# Designing a minibinder against the Pseudomonas signaling pathway modulator ZraP

The target was ZraP, a signaling pathway modulator from Pseudomonas.

Target sequence: MNKSRLLAGALLLSLAANVFLGSWLLTRSAHHSGFAQMQGDPGGPRLKHLMGRMQKLPDEQRQQIREKMRELAPQMQALVKASREQRQAIEQLMQAPQLDTGQLQAAFAGQREIQEKMQDLRQQMLIGIAGTLTPEQRVQLFQGKAR

Starting binder: DLKEIKEEIMELMELLLNEDDPDEAEEIMEEVFDIWFYLDKKLDELKAELEDSEDDDDDHDELEEEIKQVEFLLMILMFLMLIYMFRYPSQ

Predicted structure:
């Protein structure tokens, strides 16, 4: 349905991809302070290290990871959509001529529930990936930059 | 055809890594999910087609290469999903 949007950028993408990869590496070293400040968090340098090593995994393990993601991706999509809808609802309530504090409190409670489910899903993704690995692979991948 | 999809995925990666607005990040993720589901279905179709082909068929080698490319793109999309989930605005 959105093919024209996808194609609008496509012709420049080989040049953009080369600049993007170079820019991504530079940004990673210079301006990833947000991820760097979360050191010890699974989302930072360990995630990028994990991705590189997962590309080298045997076909069977990569297939197992794909099957786990097939299970989790619809849940993630639903949560992303719910998060967007909740944020839009909060914006509408804040812009209303009369502030309905009861509805606003309910909307914030819904937002907290979505965030809790997002955290559970993050953990399921990491557990699912870890469950496909040998103990040696897990040590290597989650040890950080130690090689 | 996969070349265009690969280029779109790389564009989405650049957009996601540089996007601070939660609404724009979620819009980017909607496209990530659309491509994920398309490629996941395409992978199943390619594997079924490979199973039906003969080992000495020229199409067999081409199917194996296409399958590897689709599997790689799915891994990149998984990486984007993880970046979104851990980066933020869902804290």

All structures and binding outcomes here were predicted by computation, not measured.

## Round 1: M81A

With M81A applied to the binder, predicted binding went down. Met81, in the binder's third helix, had rested against the target's Met69 and Met76, whereas alanine reached only Met76 and the binder settled differently. This greasy patch probably needed the longer side chain, and the parent sequence was kept.

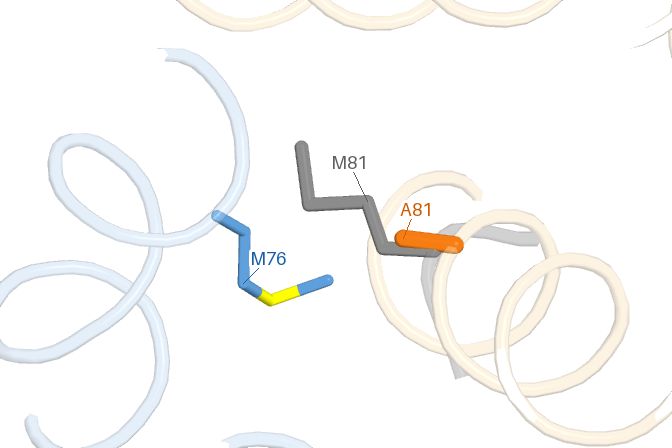
M81A beside target Met76, with the old binder overlaid on the new pose, the old side chain gray, the new one orange and target residues blue. Each close-up shows one of several predicted models, with close polar atoms joined by dashes; a bond that most other predictions lack is treated as absent in the text.

## Round 2: E31D and F72L

Assessed together, E31D and F72L were predicted to perform like the parent sequence. Position 31, in the second helix, had no lasting target contact with either acid. In the third helix, Phe72 had leaned on the target's Gln55, which leucine only grazed, suggesting that this contact mattered little. Neither edit was kept.

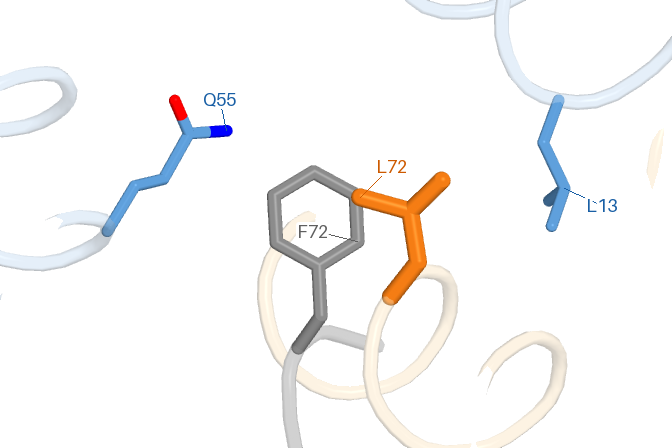
F72L with target Leu13 and Gln55.

## Round 3: L17V and M75L

Computed against the parent sequence, L17V with M75L was positive for binding. Leu17, in the first helix, had made no stable contact, and valine just brushed the target's Gln39. In the third helix, Met75 had met only the target's Met54, while leucine also reached Met51 and Gln55. The binder's Tyr88 gained a hydrogen bond to target Ser83 and contact with Met118. Branched leucine may have fitted the methionine-rich surface better, though neither edit was tested alone. Both entered the parent sequence.

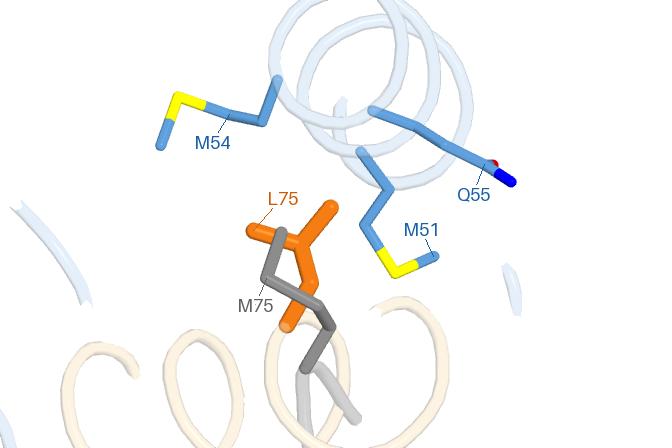
M75L with target Met51, Met54 and Gln55.

## Round 4: L82A and F86L

When L82A and F86L were applied, predicted binding fell. In the third helix, Leu82 had covered the target's Met125 and Ile129, and alanine held neither. Phe86 had touched target Arg122 and Leu126, and leucine kept only Leu126. Lost hydrophobic coverage was the likely cost, although each edit's share was unknown. Both were dropped.

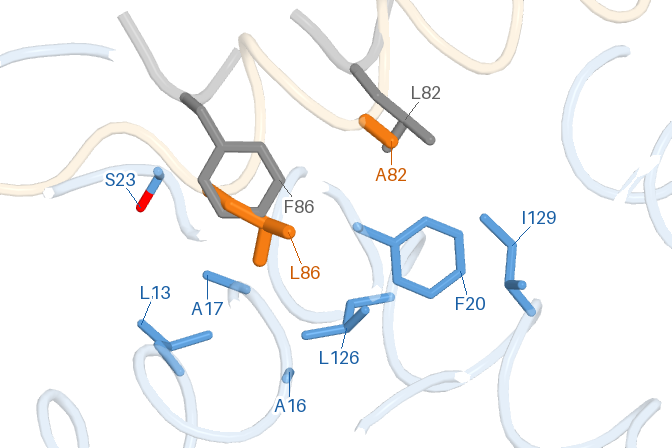
L82A and F86L with nearby target residues, including Leu126 and Ile129.

## Round 5: E26Q

On assessment, the E26Q binder was predicted to underperform the parent sequence. Glu26, in the second helix, had formed a salt bridge with the target's Arg87. Glutamine stayed against target Val80 and Arg84 and still hydrogen-bonded to Ser83, but replaced the bridge with a neutral hydrogen bond. The binder's Tyr88 also lost its recent contacts. Negative charge appeared useful among these arginines, and Glu26 stayed.

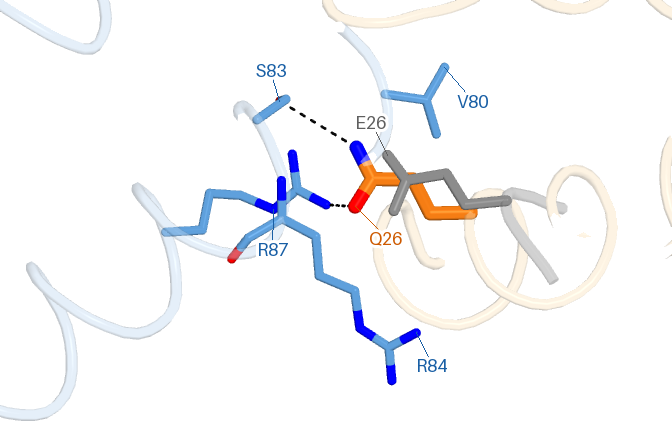
E26Q with target Val80, Ser83, Arg84 and Arg87.

## Round 6: E27W and E30Y

The computed effect of E27W with E30Y was negative for binding. Both second-helix glutamates had formed salt bridges with the target's Arg84. Tryptophan still lay against that arginine, and tyrosine touched it along with target Val80 and Lys81. Aromatic contact apparently could not replace charge pairing on this basic surface, so the pair was discarded.

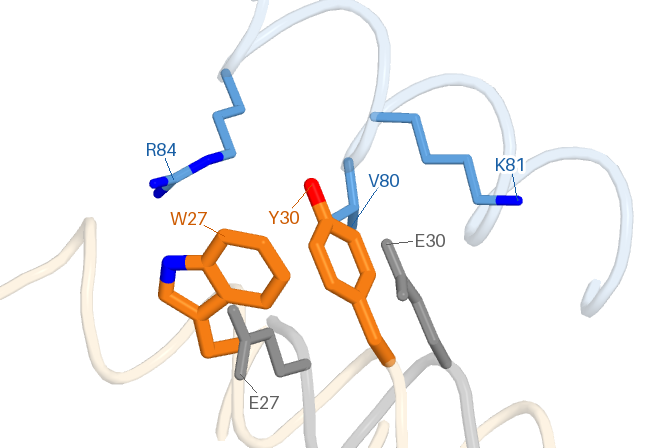
E27W and E30Y with target Val80, Lys81 and Arg84.

## Round 7: F37Y

With F37Y applied, predicted binding stayed flat. Phe37, in the second helix, had sat against the target's Ala73, Pro74 and Gln77. Tyrosine gave up that packing for a hydrogen bond to Gln77, while small contacts appeared elsewhere. The gains and losses may have cancelled, and the parent sequence was unchanged.

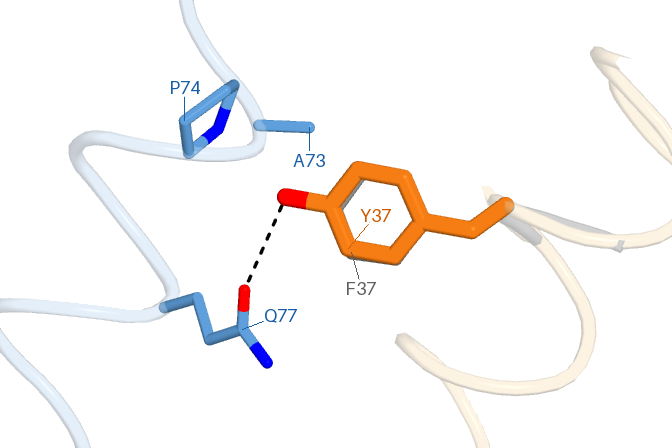
F37Y with target Ala73, Pro74 and Gln77, the old binder overlaid on the new pose.

## Round 8: F33Y

Assessed alone, F33Y was predicted to underperform the parent sequence by a wide margin. Phe33, a helical turn from Phe37, had nestled against the target's Met76, Gln77 and Val80. Tyrosine traded Val80 for Ala73, and the binder's Asp23 lost its salt bridge to target Arg87. The added hydroxyl probably fitted poorly in this largely nonpolar site and displaced the helix. Phe33 was retained.

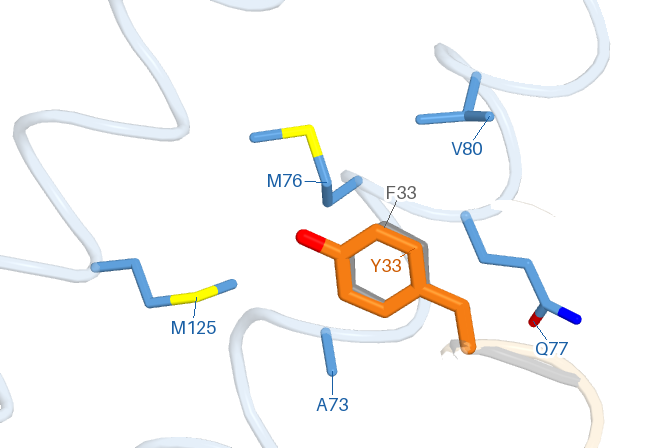
F33Y with target residues including Ala73, Met76, Gln77 and Val80, the old binder overlaid on the new pose.

## Round 9: K47S and I76M

Computed against the parent sequence, K47S with I76M was flat for binding. Lys47, in the second helix, had hydrogen-bonded to the target's Gln63 while lying near the like-charged Arg66. Serine did neither, perhaps an even trade. In the third helix, methionine at position 76 touched target Met51 as isoleucine had. Neither edit was carried forward.

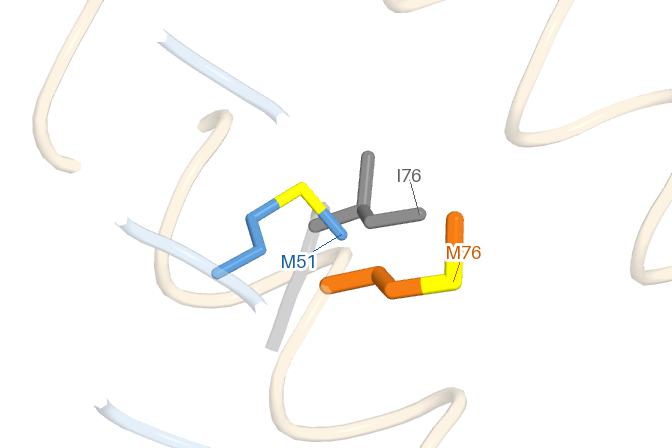
I76M with target Met51.

## Round 10: D40E and F79Y

Applying D40E and F79Y lowered predicted binding. At position 40 in the second helix, glutamate preserved aspartate's salt bridges to the target's Arg66 and Arg70. In the third helix, Phe79 had spanned target Leu47, Leu50, Met51 and Met54, but tyrosine kept only Met51. That hydrophobic loss seemed the likelier cause, though the pairing left it uncertain. Both edits were set aside.

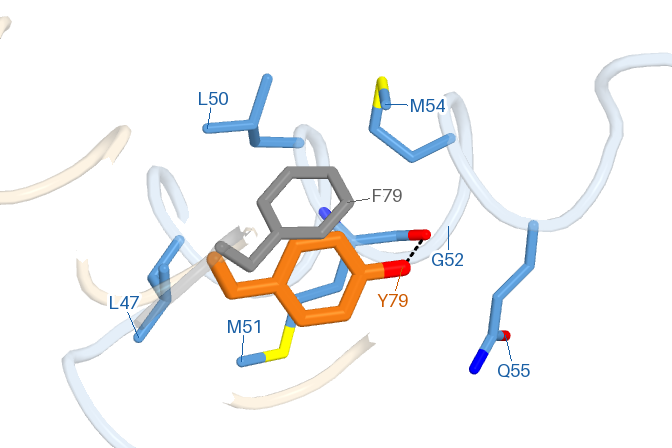
F79Y with target residues including Leu47, Leu50, Met51 and Met54.

## Round 11: I76L and F86M

The binder carrying I76L and F86M was assessed as weaker in predicted binding than the parent sequence. Both edits lay in the third helix. Leucine preserved the contact with the target's Met51, but Met86 left target Arg122 and Leu126 for Phe142 and Lys145. As in round 4, removing the ring from position 86 cost the Arg122 contact, hinting that an aromatic suited this site. Neither edit was adopted.

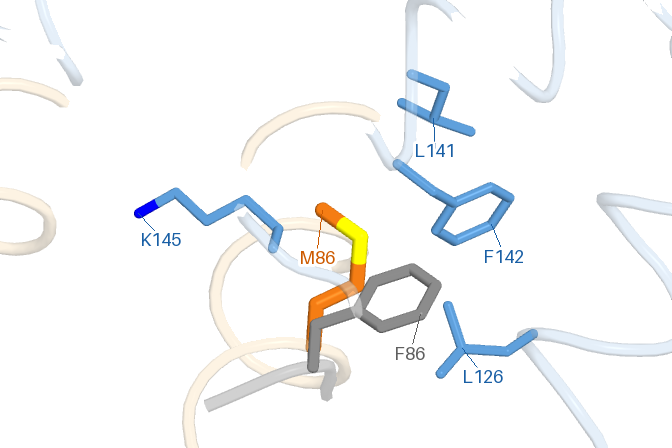
F86M with target Leu126, Leu141, Phe142 and Lys145, the old binder overlaid on the new pose.

## Round 12: D40E and M85W

Relative to the parent sequence, D40E with M85W was computed to be negative for binding. This time Glu40 bridged to the target's Arg70 but not Arg66. Met85, in the third helix, had fitted among target Met76, Met118, Leu121 and Arg122. Tryptophan kept Met76 and a backbone hydrogen bond to Arg122, but otherwise turned toward Met69, Leu72 and Met125. Its rigid bulk may not have suited the pocket, though D40E could also have contributed. Both were dropped.

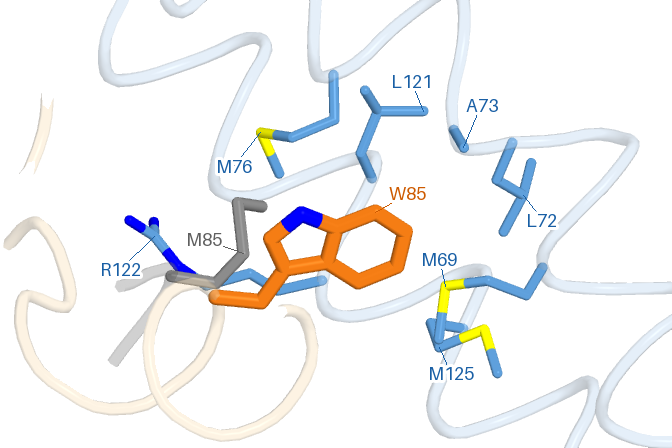
M85W with target residues including Met69, Leu72, Met76, Arg122 and Met125.

## Round 13: F79I

Once F79I was applied, predicted binding declined. Isoleucine held the target's Leu47 and Met51 but missed Leu50 and Met54, as tyrosine had in round 10. Position 79 seemed to favor a side chain that was both broad and fully nonpolar, so phenylalanine remained.

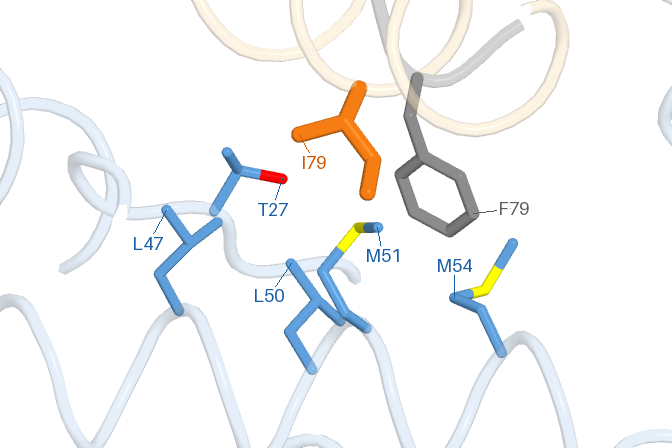
F79I with target residues including Leu47, Leu50, Met51 and Met54.

## Round 14: D40Q and D44E

Assessed as a pair, D40Q and D44E were predicted to fall far short of the parent sequence. Gln40 lost the salt bridges to the target's Arg66 and Arg70, only skimming the latter. Further along the second helix, Glu44 kept aspartate's bridge to Arg70, while the binder's Leu43 and Tyr88 lost contacts. Neutralizing position 40 was the more plausible cause, but it was not isolated. Both aspartates stayed.

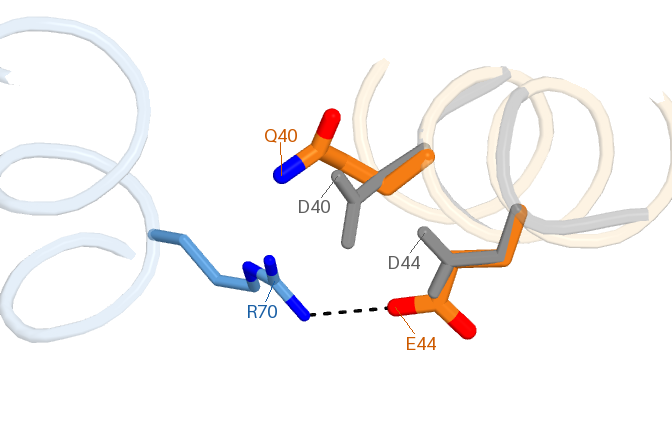
D40Q and D44E with target Arg70, the old binder overlaid on the new pose.

## Round 15: E71R

The computed outcome of E71R was negative for binding. Glu71, in the third helix, had formed a salt bridge with the target's Arg62, whereas arginine made only glancing contact with Gln63. The binder's Tyr88 again lost its contacts. A positive charge probably sat badly beside the target's arginines, and the edit was discarded.

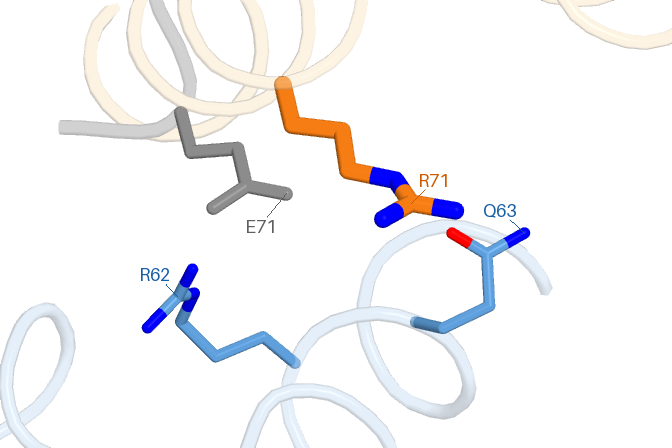
E71R with target Arg62 and Gln63.

## Round 16: P89V

With P89V applied, predicted binding went up. Pro89, in the binder's C-terminal loop, had rested against the target's Arg122. Valine contacted target Met118 and Gln119 and made a backbone hydrogen bond to Arg122. The binder's Ser90 and Gln91 added backbone-mediated hydrogen bonds, the former with target Gln115 and Arg122 and the latter with Gln119, although Tyr88 lost its contacts. Removing proline's backbone constraint likely let the tail settle along the target. P89V joined the parent sequence.

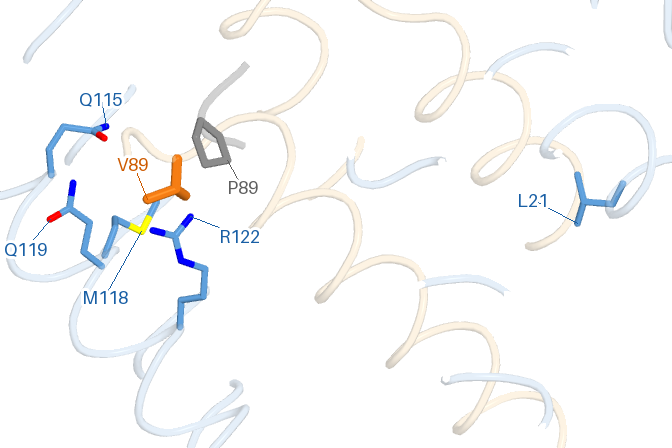
P89V with target residues including Gln115, Met118, Gln119 and Arg122.

## Round 17: P22I and E26D

On assessment, P22I with E26D was predicted to outperform the parent sequence. In the second helix, Pro22 had scarcely reached the target's Arg87, while isoleucine lay against it. Asp26 kept glutamate's contacts with target Val80 and Arg84 and, unlike glutamine in round 5, the salt bridge to Arg87. Added packing with the charge intact may explain the gain, but neither edit could be credited alone. Both were kept.

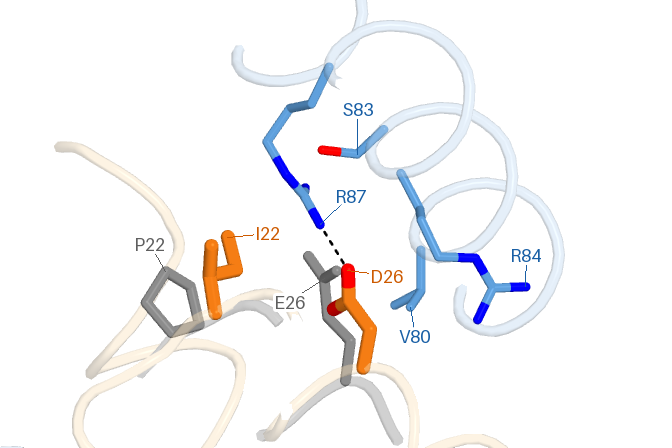
P22I and E26D with target Val80, Ser83, Arg84 and Arg87.

## The final design

The best design carried L17V, P22I, E26D, M75L and P89V. It was predicted to bind far better than the starting binder, with a confidently modelled interface.

Final binder: DLKEIKEEIMELMELLVNEDDIDEADEIMEEVFDIWFYLDKKLDELKAELEDSEDDDDDHDELEEEIKQVEFLLLILMFLMLIYMFRYVSQ

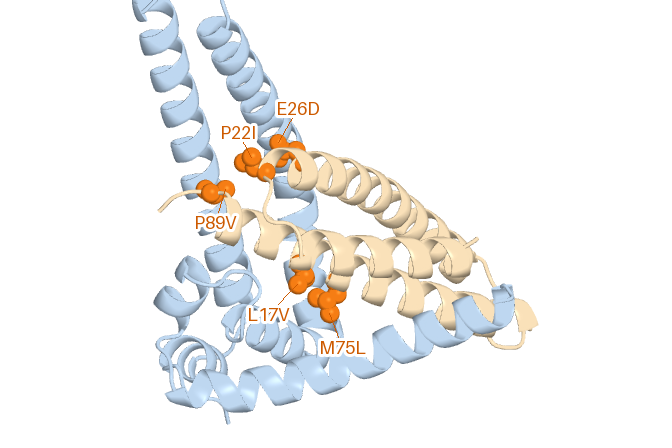
The final complex, with the target pale blue, the binder pale orange and side chains that differ from the start as orange spheres.

## What this target wants from a binder

The predictions favored a hydrophobic core from the binder's second and third helices, laid over the target's methionine-rich surface. Phe33, Phe79 and Met81 had the clearest support, from single edits. Leu75, Leu82, Met85 and Phe86 also carried the interface, though their evidence came from paired edits.

Around that core, the predictions favored acids facing the target's arginines: binder positions 23, 26, 27 and 30 toward Arg84 and Arg87, and 40, 44 and 71 toward Arg62, Arg66 and Arg70. They also favored valine over proline at binder position 89, with the tail hydrogen-bonding to target Gln115, Gln119 and Arg122. Binder positions 31, 37, 47 and 72 appeared tolerant of the edits tried.

The predictions argued against shrinking the core side chains, adding a hydroxyl to Phe33, and neutralizing or reversing the acids. Designs with tyrosine at 79 or tryptophan at 85 were also disfavored. The modelled pose moved in every round, so these preferences were better supported than any single explanation for them.